The target is a PqqD family protein from Clostridium.

Target sequence: MNLCVNESIIWYQNDDEIIITGIDDEKLFKLNPISSEIFTLIIADDNYDTIIDKLCLKYGKNNKDIIINDVNEFIDDMKLLKVFKE

Starting minibinder sequence: QETIDEIIERRMGELPPSNAKLLKKLPKKEQNKVLKRVSEMIDEGASPEEIRQYQIDAVEAYLAAQNQ

The two are predicted to dock like this:
């Protein structure tokens, strides 16, 4: 997907959980389960359509519009938090 | 409309304190080791002070080893 994590961000994956710091230099965060799953797919460098397909396979193709909206919102959120580069 | 704090609250939960600037002194593999241990310490009920001190100690030990 050509999304890059900012160099100021440190993250670690423990099983299905993403632990992240660098949004606030003194705070550590754990992404919620859905956000962790989307983040994991993005950093695996899957293309956008593949990410949507994988999530639809897991959560049902009838939820495709909801999934697309959440993935797009997640990406925008991570850019606003400066976790992802613009 | 939505603030940075509101986005954080929607997407993530806060854990005991970290020091991102300090951890940036480590290469990625060492950052992963430190955060893995921090995660274990949180699960074991370590205090925020213990977790912060571990990170300081781990980074200082790595840097000292690199300067020998």
């Amino acid at each position: 997907m050509n999304l890059c994590v900012n160099e100021s961000i440190i993250w670690y994956q423990n099983d299905d959980e993403i632990i992240i710091t660098g949004i606030d230099d003194e705070k550590l965060f754990k992404l919620n389960p859905i956000s962790s799953e989307i983040f994991t797919l993005i950093i695996a460098d899957d293309n956008y359509d593949t990410i949507i397909d994988k999530l639809c396979l897991k959560y049902g193709k009838n939820n495709k519009d909801i999934i697309i909206n959440d993935v797009n919102e997640f990406i925008d959120d991570m850019k606003l938090l400066k976790v992802f580069k613009e | 409309q939505e603030t940075i704090d509101e986005i954080i609250e929607r997407r993530m939960g806060e854990l005991p304190p970290s020091n991102a600037k300090l951890l940036k002194k480590l290469p990625k593999k060492e950052q992963n080791k430190v955060l893995k241990r921090v995660s274990e310490m949180i699960d074991e009920g370590a205090s925020p002070e213990e977790i912060r001190q571990y990170q300081i100690d781990a980074v200082e030990a790595y840097l000292a080893a690199q300067n020998q």

Every structure and outcome here is computed rather than measured, from predicted complexes scored at the interface.

## Mutant 1: L15Y

Problem: The starting design is our first template, the design to beat. What happens if its strand takes the substitution L15Y?

Solution: Predicted affinity falls sharply. The binder's L15 lies against target I19, L28, F29 and K30 and makes a backbone hydrogen bond with L28. Tyrosine keeps only the F29 contact, which suggests that its ring cannot fit where leucine does.

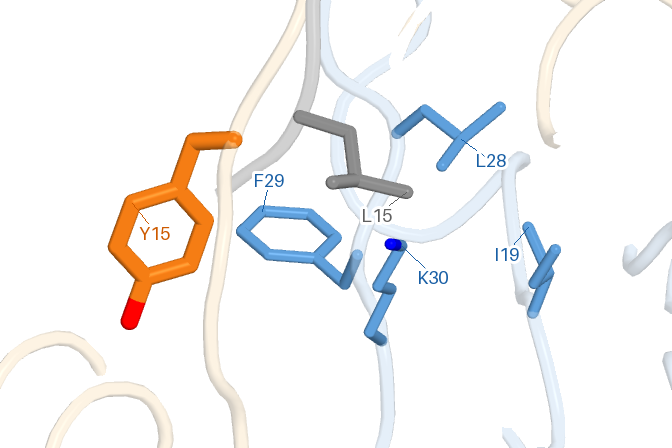
L15Y beside target I19, L28, F29 and K30, with the old side chain gray, the new one orange and target residues blue. Dashes in these pictures mark polar contacts in a single prediction; the discussion ignores those that don't recur across predictions.

## Mutant 2: P16F and P17F

Problem: Two prolines end the binder's strand. What do P16F and P17F do together?

Solution: The mutant is expected to be a weaker binder. The prolines only graze target L28 and E26. F16, which has the amide hydrogen that proline lacks, gains a backbone hydrogen bond and packing with L28, while F17 stays marginal. Nearby, binder E14 trades target K27 and F29 for K30, and binder M12 loses target I23. That rearrangement may outweigh the gains.

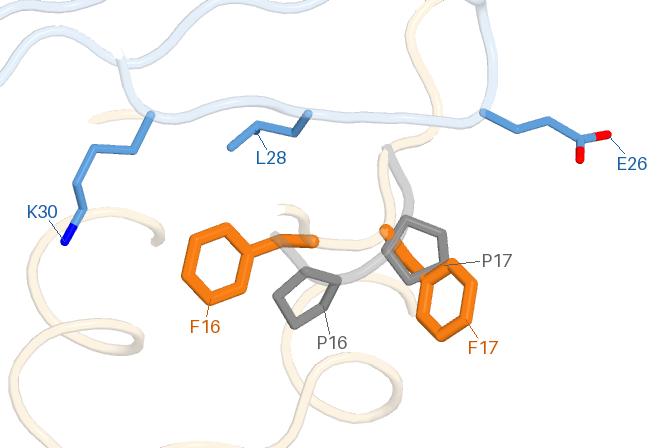
P16F and P17F with target E26, L28 and K30.

## Mutant 3: M12I and S18Q

Problem: How does the binder fare with M12I in its strand and S18Q in the following loop?

Solution: It is far inferior by the score. In the template, M12 rests on target I23, F29 and L31, while S18 touches target L28 and pairs its backbone with that of target E26. The mutant cannot be placed reliably on the target, and neither substitution can be blamed alone.

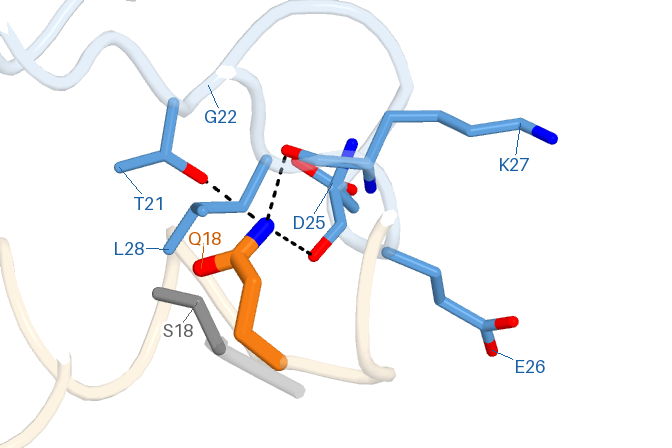
S18Q among target T21, D25, E26, K27 and L28.

## Mutant 4: N19H

Problem: Does N19H, in the same binder loop, make a difference?

Solution: Predicted affinity is essentially unchanged, so the template keeps N19. Asparagine and histidine both just brush target D25, as suits a position at the rim. Binder L35 picks up contacts with target I10 and W11, without evident benefit.

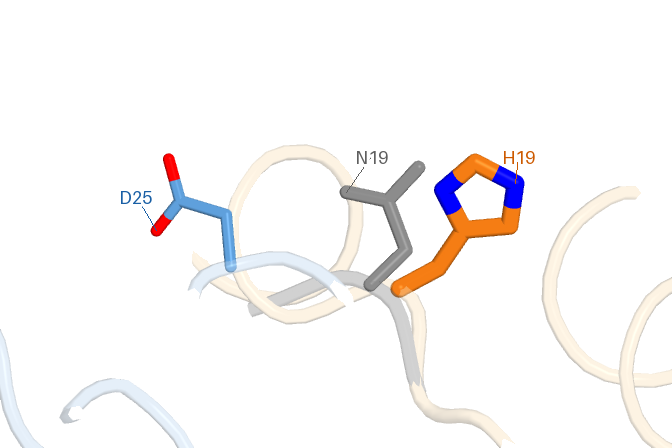
N19H next to target D25.

## Mutant 5: E14W and S18A

Problem: What follows from combining E14W in the binder's strand with S18A in its loop?

Solution: The modelled interaction gets much weaker. W14 still lies on target K27 and F29, and A18 keeps serine's contacts with target E26 and L28. Elsewhere, binder R11 loses a hydrogen bond to target N32, and binder L15 loses target F29. Removing a negative charge near K27 may also hurt, but the two substitutions cannot be separated.

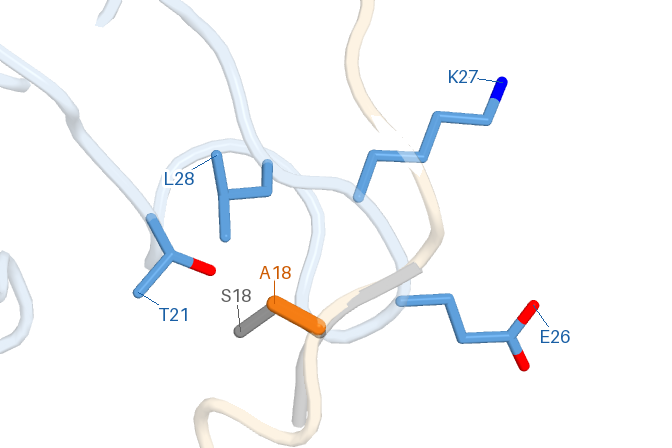
S18A with target T21, E26, K27 and L28.

## Mutant 6: K36I

Problem: In the binder's third helix, K36I replaces a flexible, charged side chain with a branched, hydrophobic one. What is the effect?

Solution: It is expected to reduce affinity greatly. Both residues lean on target Y12, so the contacts do not explain the loss.

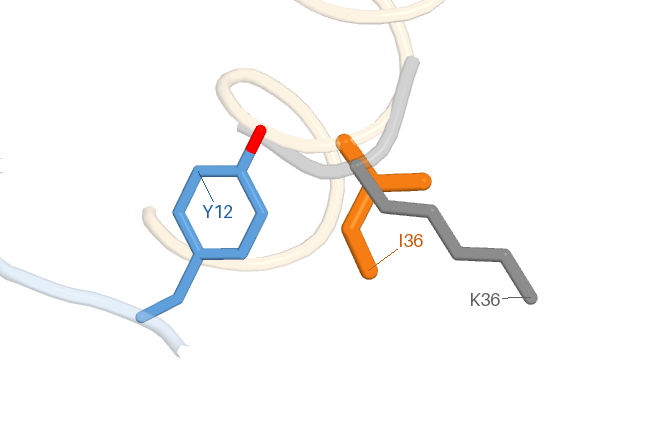
K36I beside target Y12.

## Mutant 7: L15F

Problem: Phenylalanine is tyrosine without the hydroxyl. How does the binder respond to L15F?

Solution: Predicted affinity falls steeply. Like tyrosine, F15 holds on to target F29 but gives up I19, L28 and K30, including the backbone bond to L28. Binder R11 also loses a hydrogen bond to target N32. The ring, more than the hydroxyl, appears to be the obstacle.

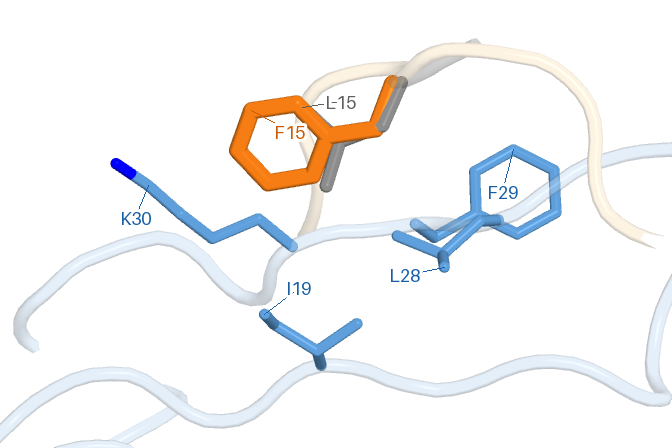
L15F with target I19, L28, F29 and K30.

## Mutant 8: L35F

Problem: What does an aromatic ring do in the binder's third helix, as L35F?

Solution: This mutant is far inferior by the score. Leucine touches target Y12, and phenylalanine reaches I10 and L28 as well, but binder K36 loses its own contact with Y12. The ring may crowd its neighbor, and touching more residues need not mean fitting better.

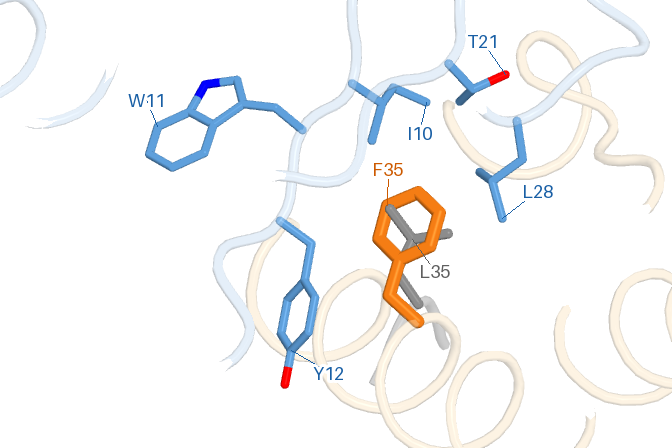
L35F among target I10, W11, Y12, T21 and L28.

## Mutant 9: Q31I

Problem: One turn earlier in that helix, what comes of making the binder more hydrophobic with Q31I?

Solution: The modelled interaction gets weaker. Glutamine and isoleucine both sit against target I10, and the contacts offer no reason for the difference.

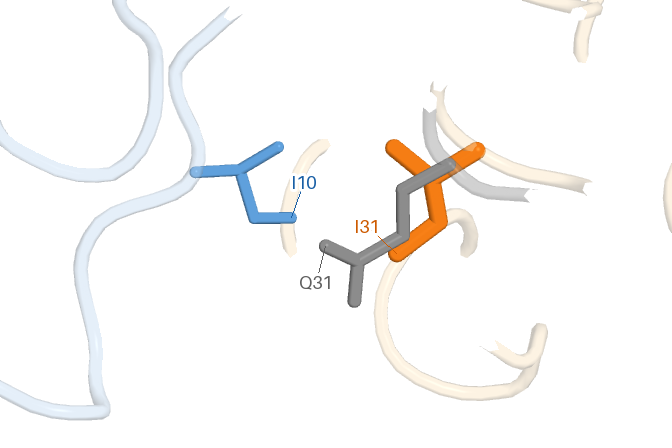
Q31I beside target I10.

## Mutant 10: S18V and K28R

Problem: Suppose the binder takes S18V in the loop and K28R in the third helix. Which way does the prediction move?

Solution: Predicted affinity rises, and this mutant becomes the template. V18 gives up serine's backbone bond to target E26 but packs against target T21 as well as L28, a surface that plausibly suits a small hydrophobic group. R28 loses lysine's hydrogen bond to the backbone of target W11 and only skims I10 and W11. Binder L35 gains contact with those two residues, while binder N32 eases off target Y12. For now, the credit belongs to the pair.

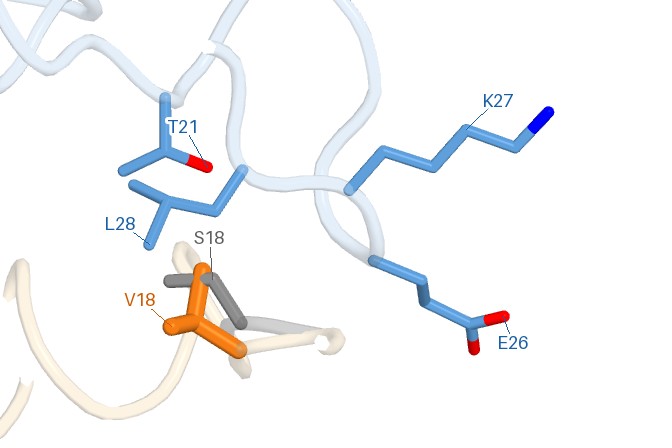
S18V with target T21, E26, K27 and L28.

## Mutant 11: M12F and A20H

Problem: What happens when the new template receives M12F in the strand and A20H in the second helix?

Solution: The result is expected to be a much weaker binder. Before, binder M12 fits against target I23, F29 and L31, and binder A20 lies on target T21 and D25, with a backbone bond to D25. Afterwards, no dependable binding arrangement emerges. Either larger side chain might overfill its site.

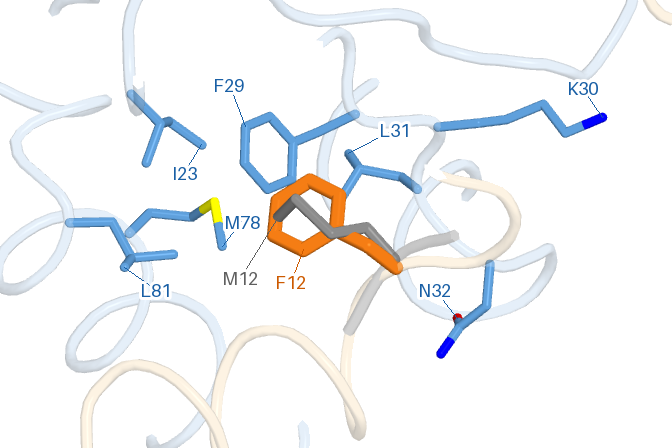
M12F among target I23, F29, L31, M78 and L81.

## Mutant 12: N32Q

Problem: N32Q lengthens a side chain in the binder's third helix by one methylene. Does that matter?

Solution: The mutant is superior by the score, and Q32 joins the template. Both amides make only glancing contact with target W11 and Y12. Extra reach might help, but the contacts leave the gain unexplained.

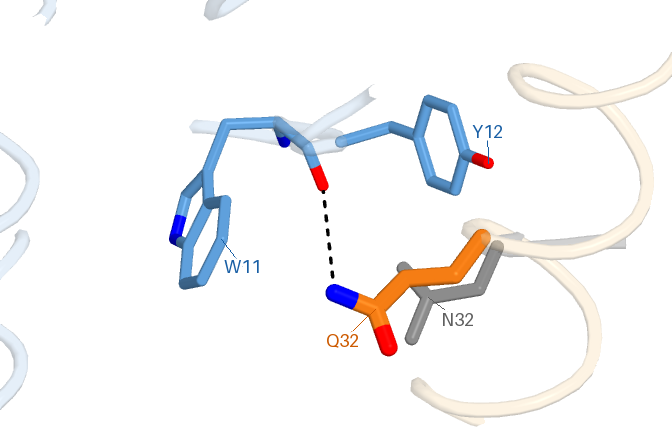
N32Q beside target W11 and Y12.

## Mutant 13: R28K

Problem: What if R28K restores the binder's original lysine?

Solution: The modelled interaction holds about level, and the template keeps R28. Arginine now rests on target W11, whereas lysine donates hydrogen bonds to the backbone of target E7 and I9. Either cation seems to serve, which points to S18V as the likelier source of the gain in mutant 10.

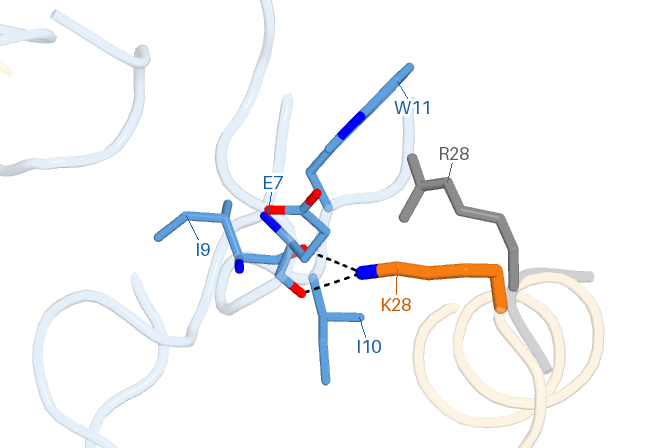
R28K with target E7, I9, I10 and W11.

## Mutant 14: P16S

Problem: Near the end of the binder's strand, what does P16S do on its own?

Solution: It is expected to enhance affinity and is carried into the template. Where proline hardly meets target L28, serine forms a backbone hydrogen bond with it. Binder V18 gains a backbone bond to target E26, binder E14 a salt bridge to target K27, and binder I8 a contact with target I23. Binder R11 loses its salt bridge to target D70 and a hydrogen bond to target N32.

Freeing the backbone amide probably extends the strand pairing. F16 makes the same bond in mutant 2, so the bulk of one or both phenylalanines may cancel the benefit there.

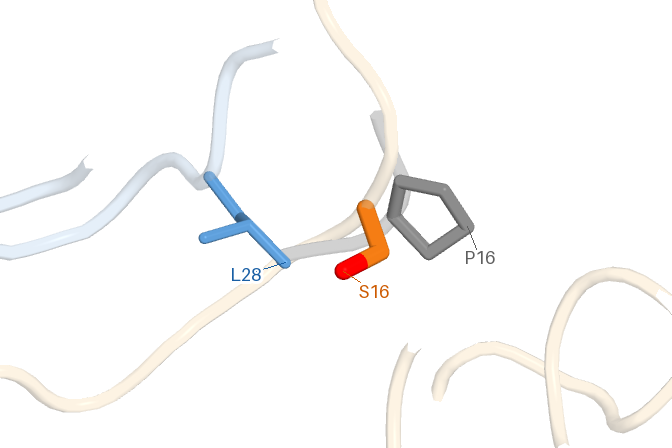
P16S next to target L28.

## Mutant 15: A20S and L35E

Problem: How does the template respond to two polar substitutions, A20S in the second helix and L35E in the third?

Solution: Predicted affinity falls a long way. Binder A20 touches target D25 and bonds to its backbone, while binder L35 now nestles among target I10, W11, Y12 and L28. The mutant's position on the target is uncertain. Burying a charge in that hydrophobic patch is a likely cost, although A20S may contribute.

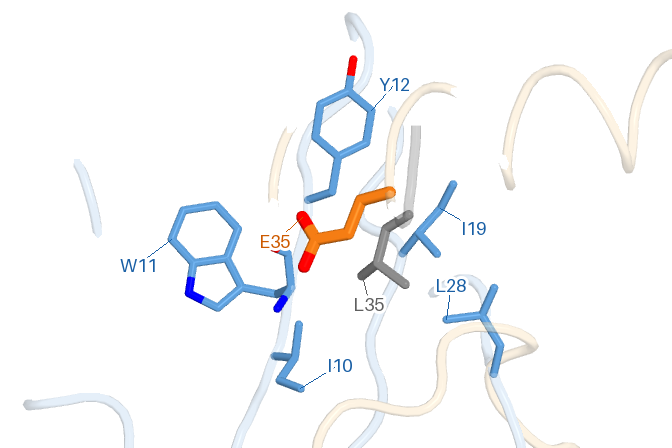
L35E, laid onto the earlier design's pose, with target I10, W11, Y12, I19 and L28.

## Mutant 16: R10Q and L15W

Problem: What results from R10Q in the binder's first helix together with L15W in its strand?

Solution: The mutant is inferior by the score. Q10 keeps a backbone hydrogen bond to target N32 but loses arginine's salt bridges to target E73 and D77. W15 lies on target K27 and F29, leaving I19, L28 and K30, and binder G13 loses its backbone bond to K30. Among other shifts, binder R11 regains its salt bridge to target D70, which may soften the loss. Either lost charge pairing or disturbed strand pairing could be responsible.

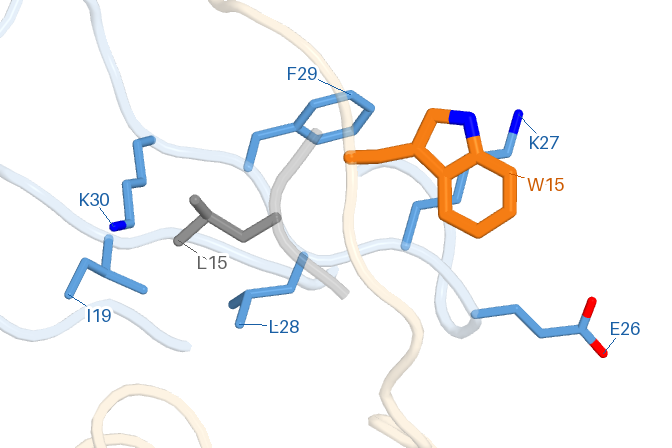
L15W among target I19, K27, L28, F29 and K30.

## Mutant 17: L15F

Problem: The template has changed since mutant 7, including at neighboring position 16. What does L15F do in this setting?

Solution: The modelled interaction gets far weaker. Leucine still contacts target I19, L28, F29 and K30, whereas the phenylalanine mutant yields no trustworthy placement. The preference for leucine seems to belong to the site, since it holds in both templates.

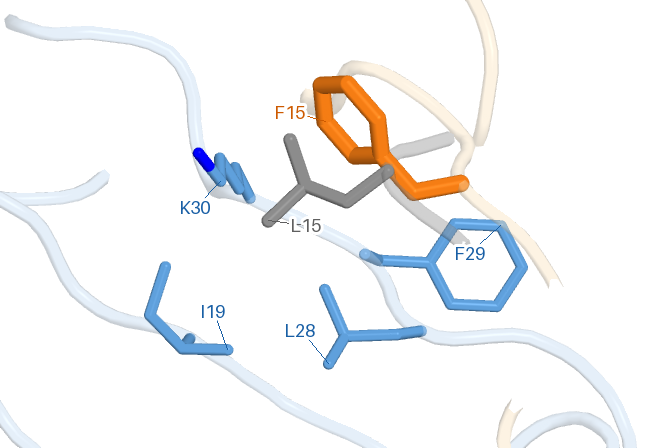
L15F beside target I19, L28, F29 and K30.

## Mutant 18: L35Q

Problem: Glutamine is polar but uncharged. How does the binder fare with L35Q alone?

Solution: It is expected to be a far weaker binder. Leucine covers target I10, W11, Y12 and L28, and with glutamine the complex cannot be modelled with confidence. Losing hydrophobic packing therefore seems enough to do the damage, even without the charge introduced in mutant 15.

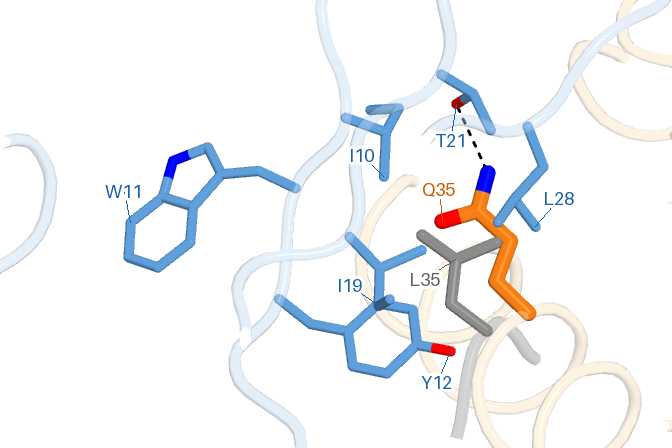
L35Q among target I10, W11, Y12, I19, T21 and L28.

## What the target wants

The best design carries S18V, K28R, N32Q and P16S. It is far superior to the start by the score, and its interface is predicted with confidence.

Final sequence: QETIDEIIERRMGELSPVNAKLLKKLPRKEQQKVLKRVSEMIDEGASPEEIRQYQIDAVEAYLAAQNQ

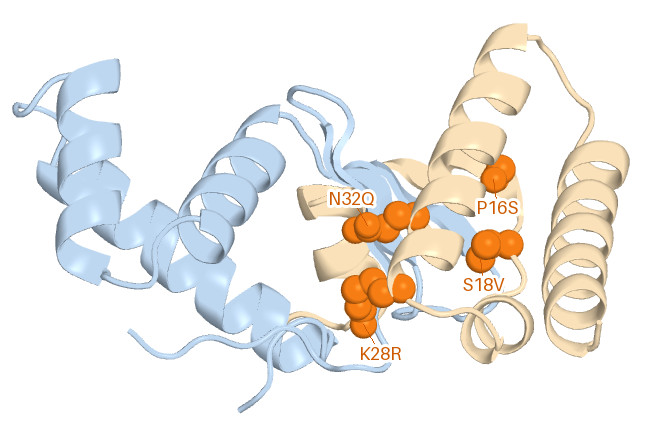
The whole final complex, with the target pale blue, the binder pale orange and the side chains that differ from the start as orange spheres.

The predictions favor a binder that pairs its backbone with the target's, from binder R11, G13, L15, S16, V18 and A20 to target N32, K30, L28, E26 and D25. Along this stretch of the binder, they favor leucine at 15, serine over proline at 16 and probably valine at 18. Binder M12, E14 and A20 are worth keeping, though they are changed only in double mutants. Position 19 accepts asparagine or histidine.

In the binder's first helix, I4, I7 and I8 supply hydrophobic packing around target L81, while R10 and R11 supply positive charge opposite target E73 and D77. These roles rest mainly on modelled contacts. In its third helix, the predictions favor L35 against target I10, W11, Y12 and L28, flanked by glutamine at 31 and 32, lysine at 36, and arginine or lysine at 28. In the final model, binder R28 and Q32 hydrogen-bond to the backbone of target I9 and W11, respectively.

The predictions disfavor aromatic rings at binder position 15, phenylalanine or polar side chains at 35, and isoleucine at 31 or 36. Above all, they favor continuous backbone pairing, with leucine-sized hydrophobic side chains at 15 and 35.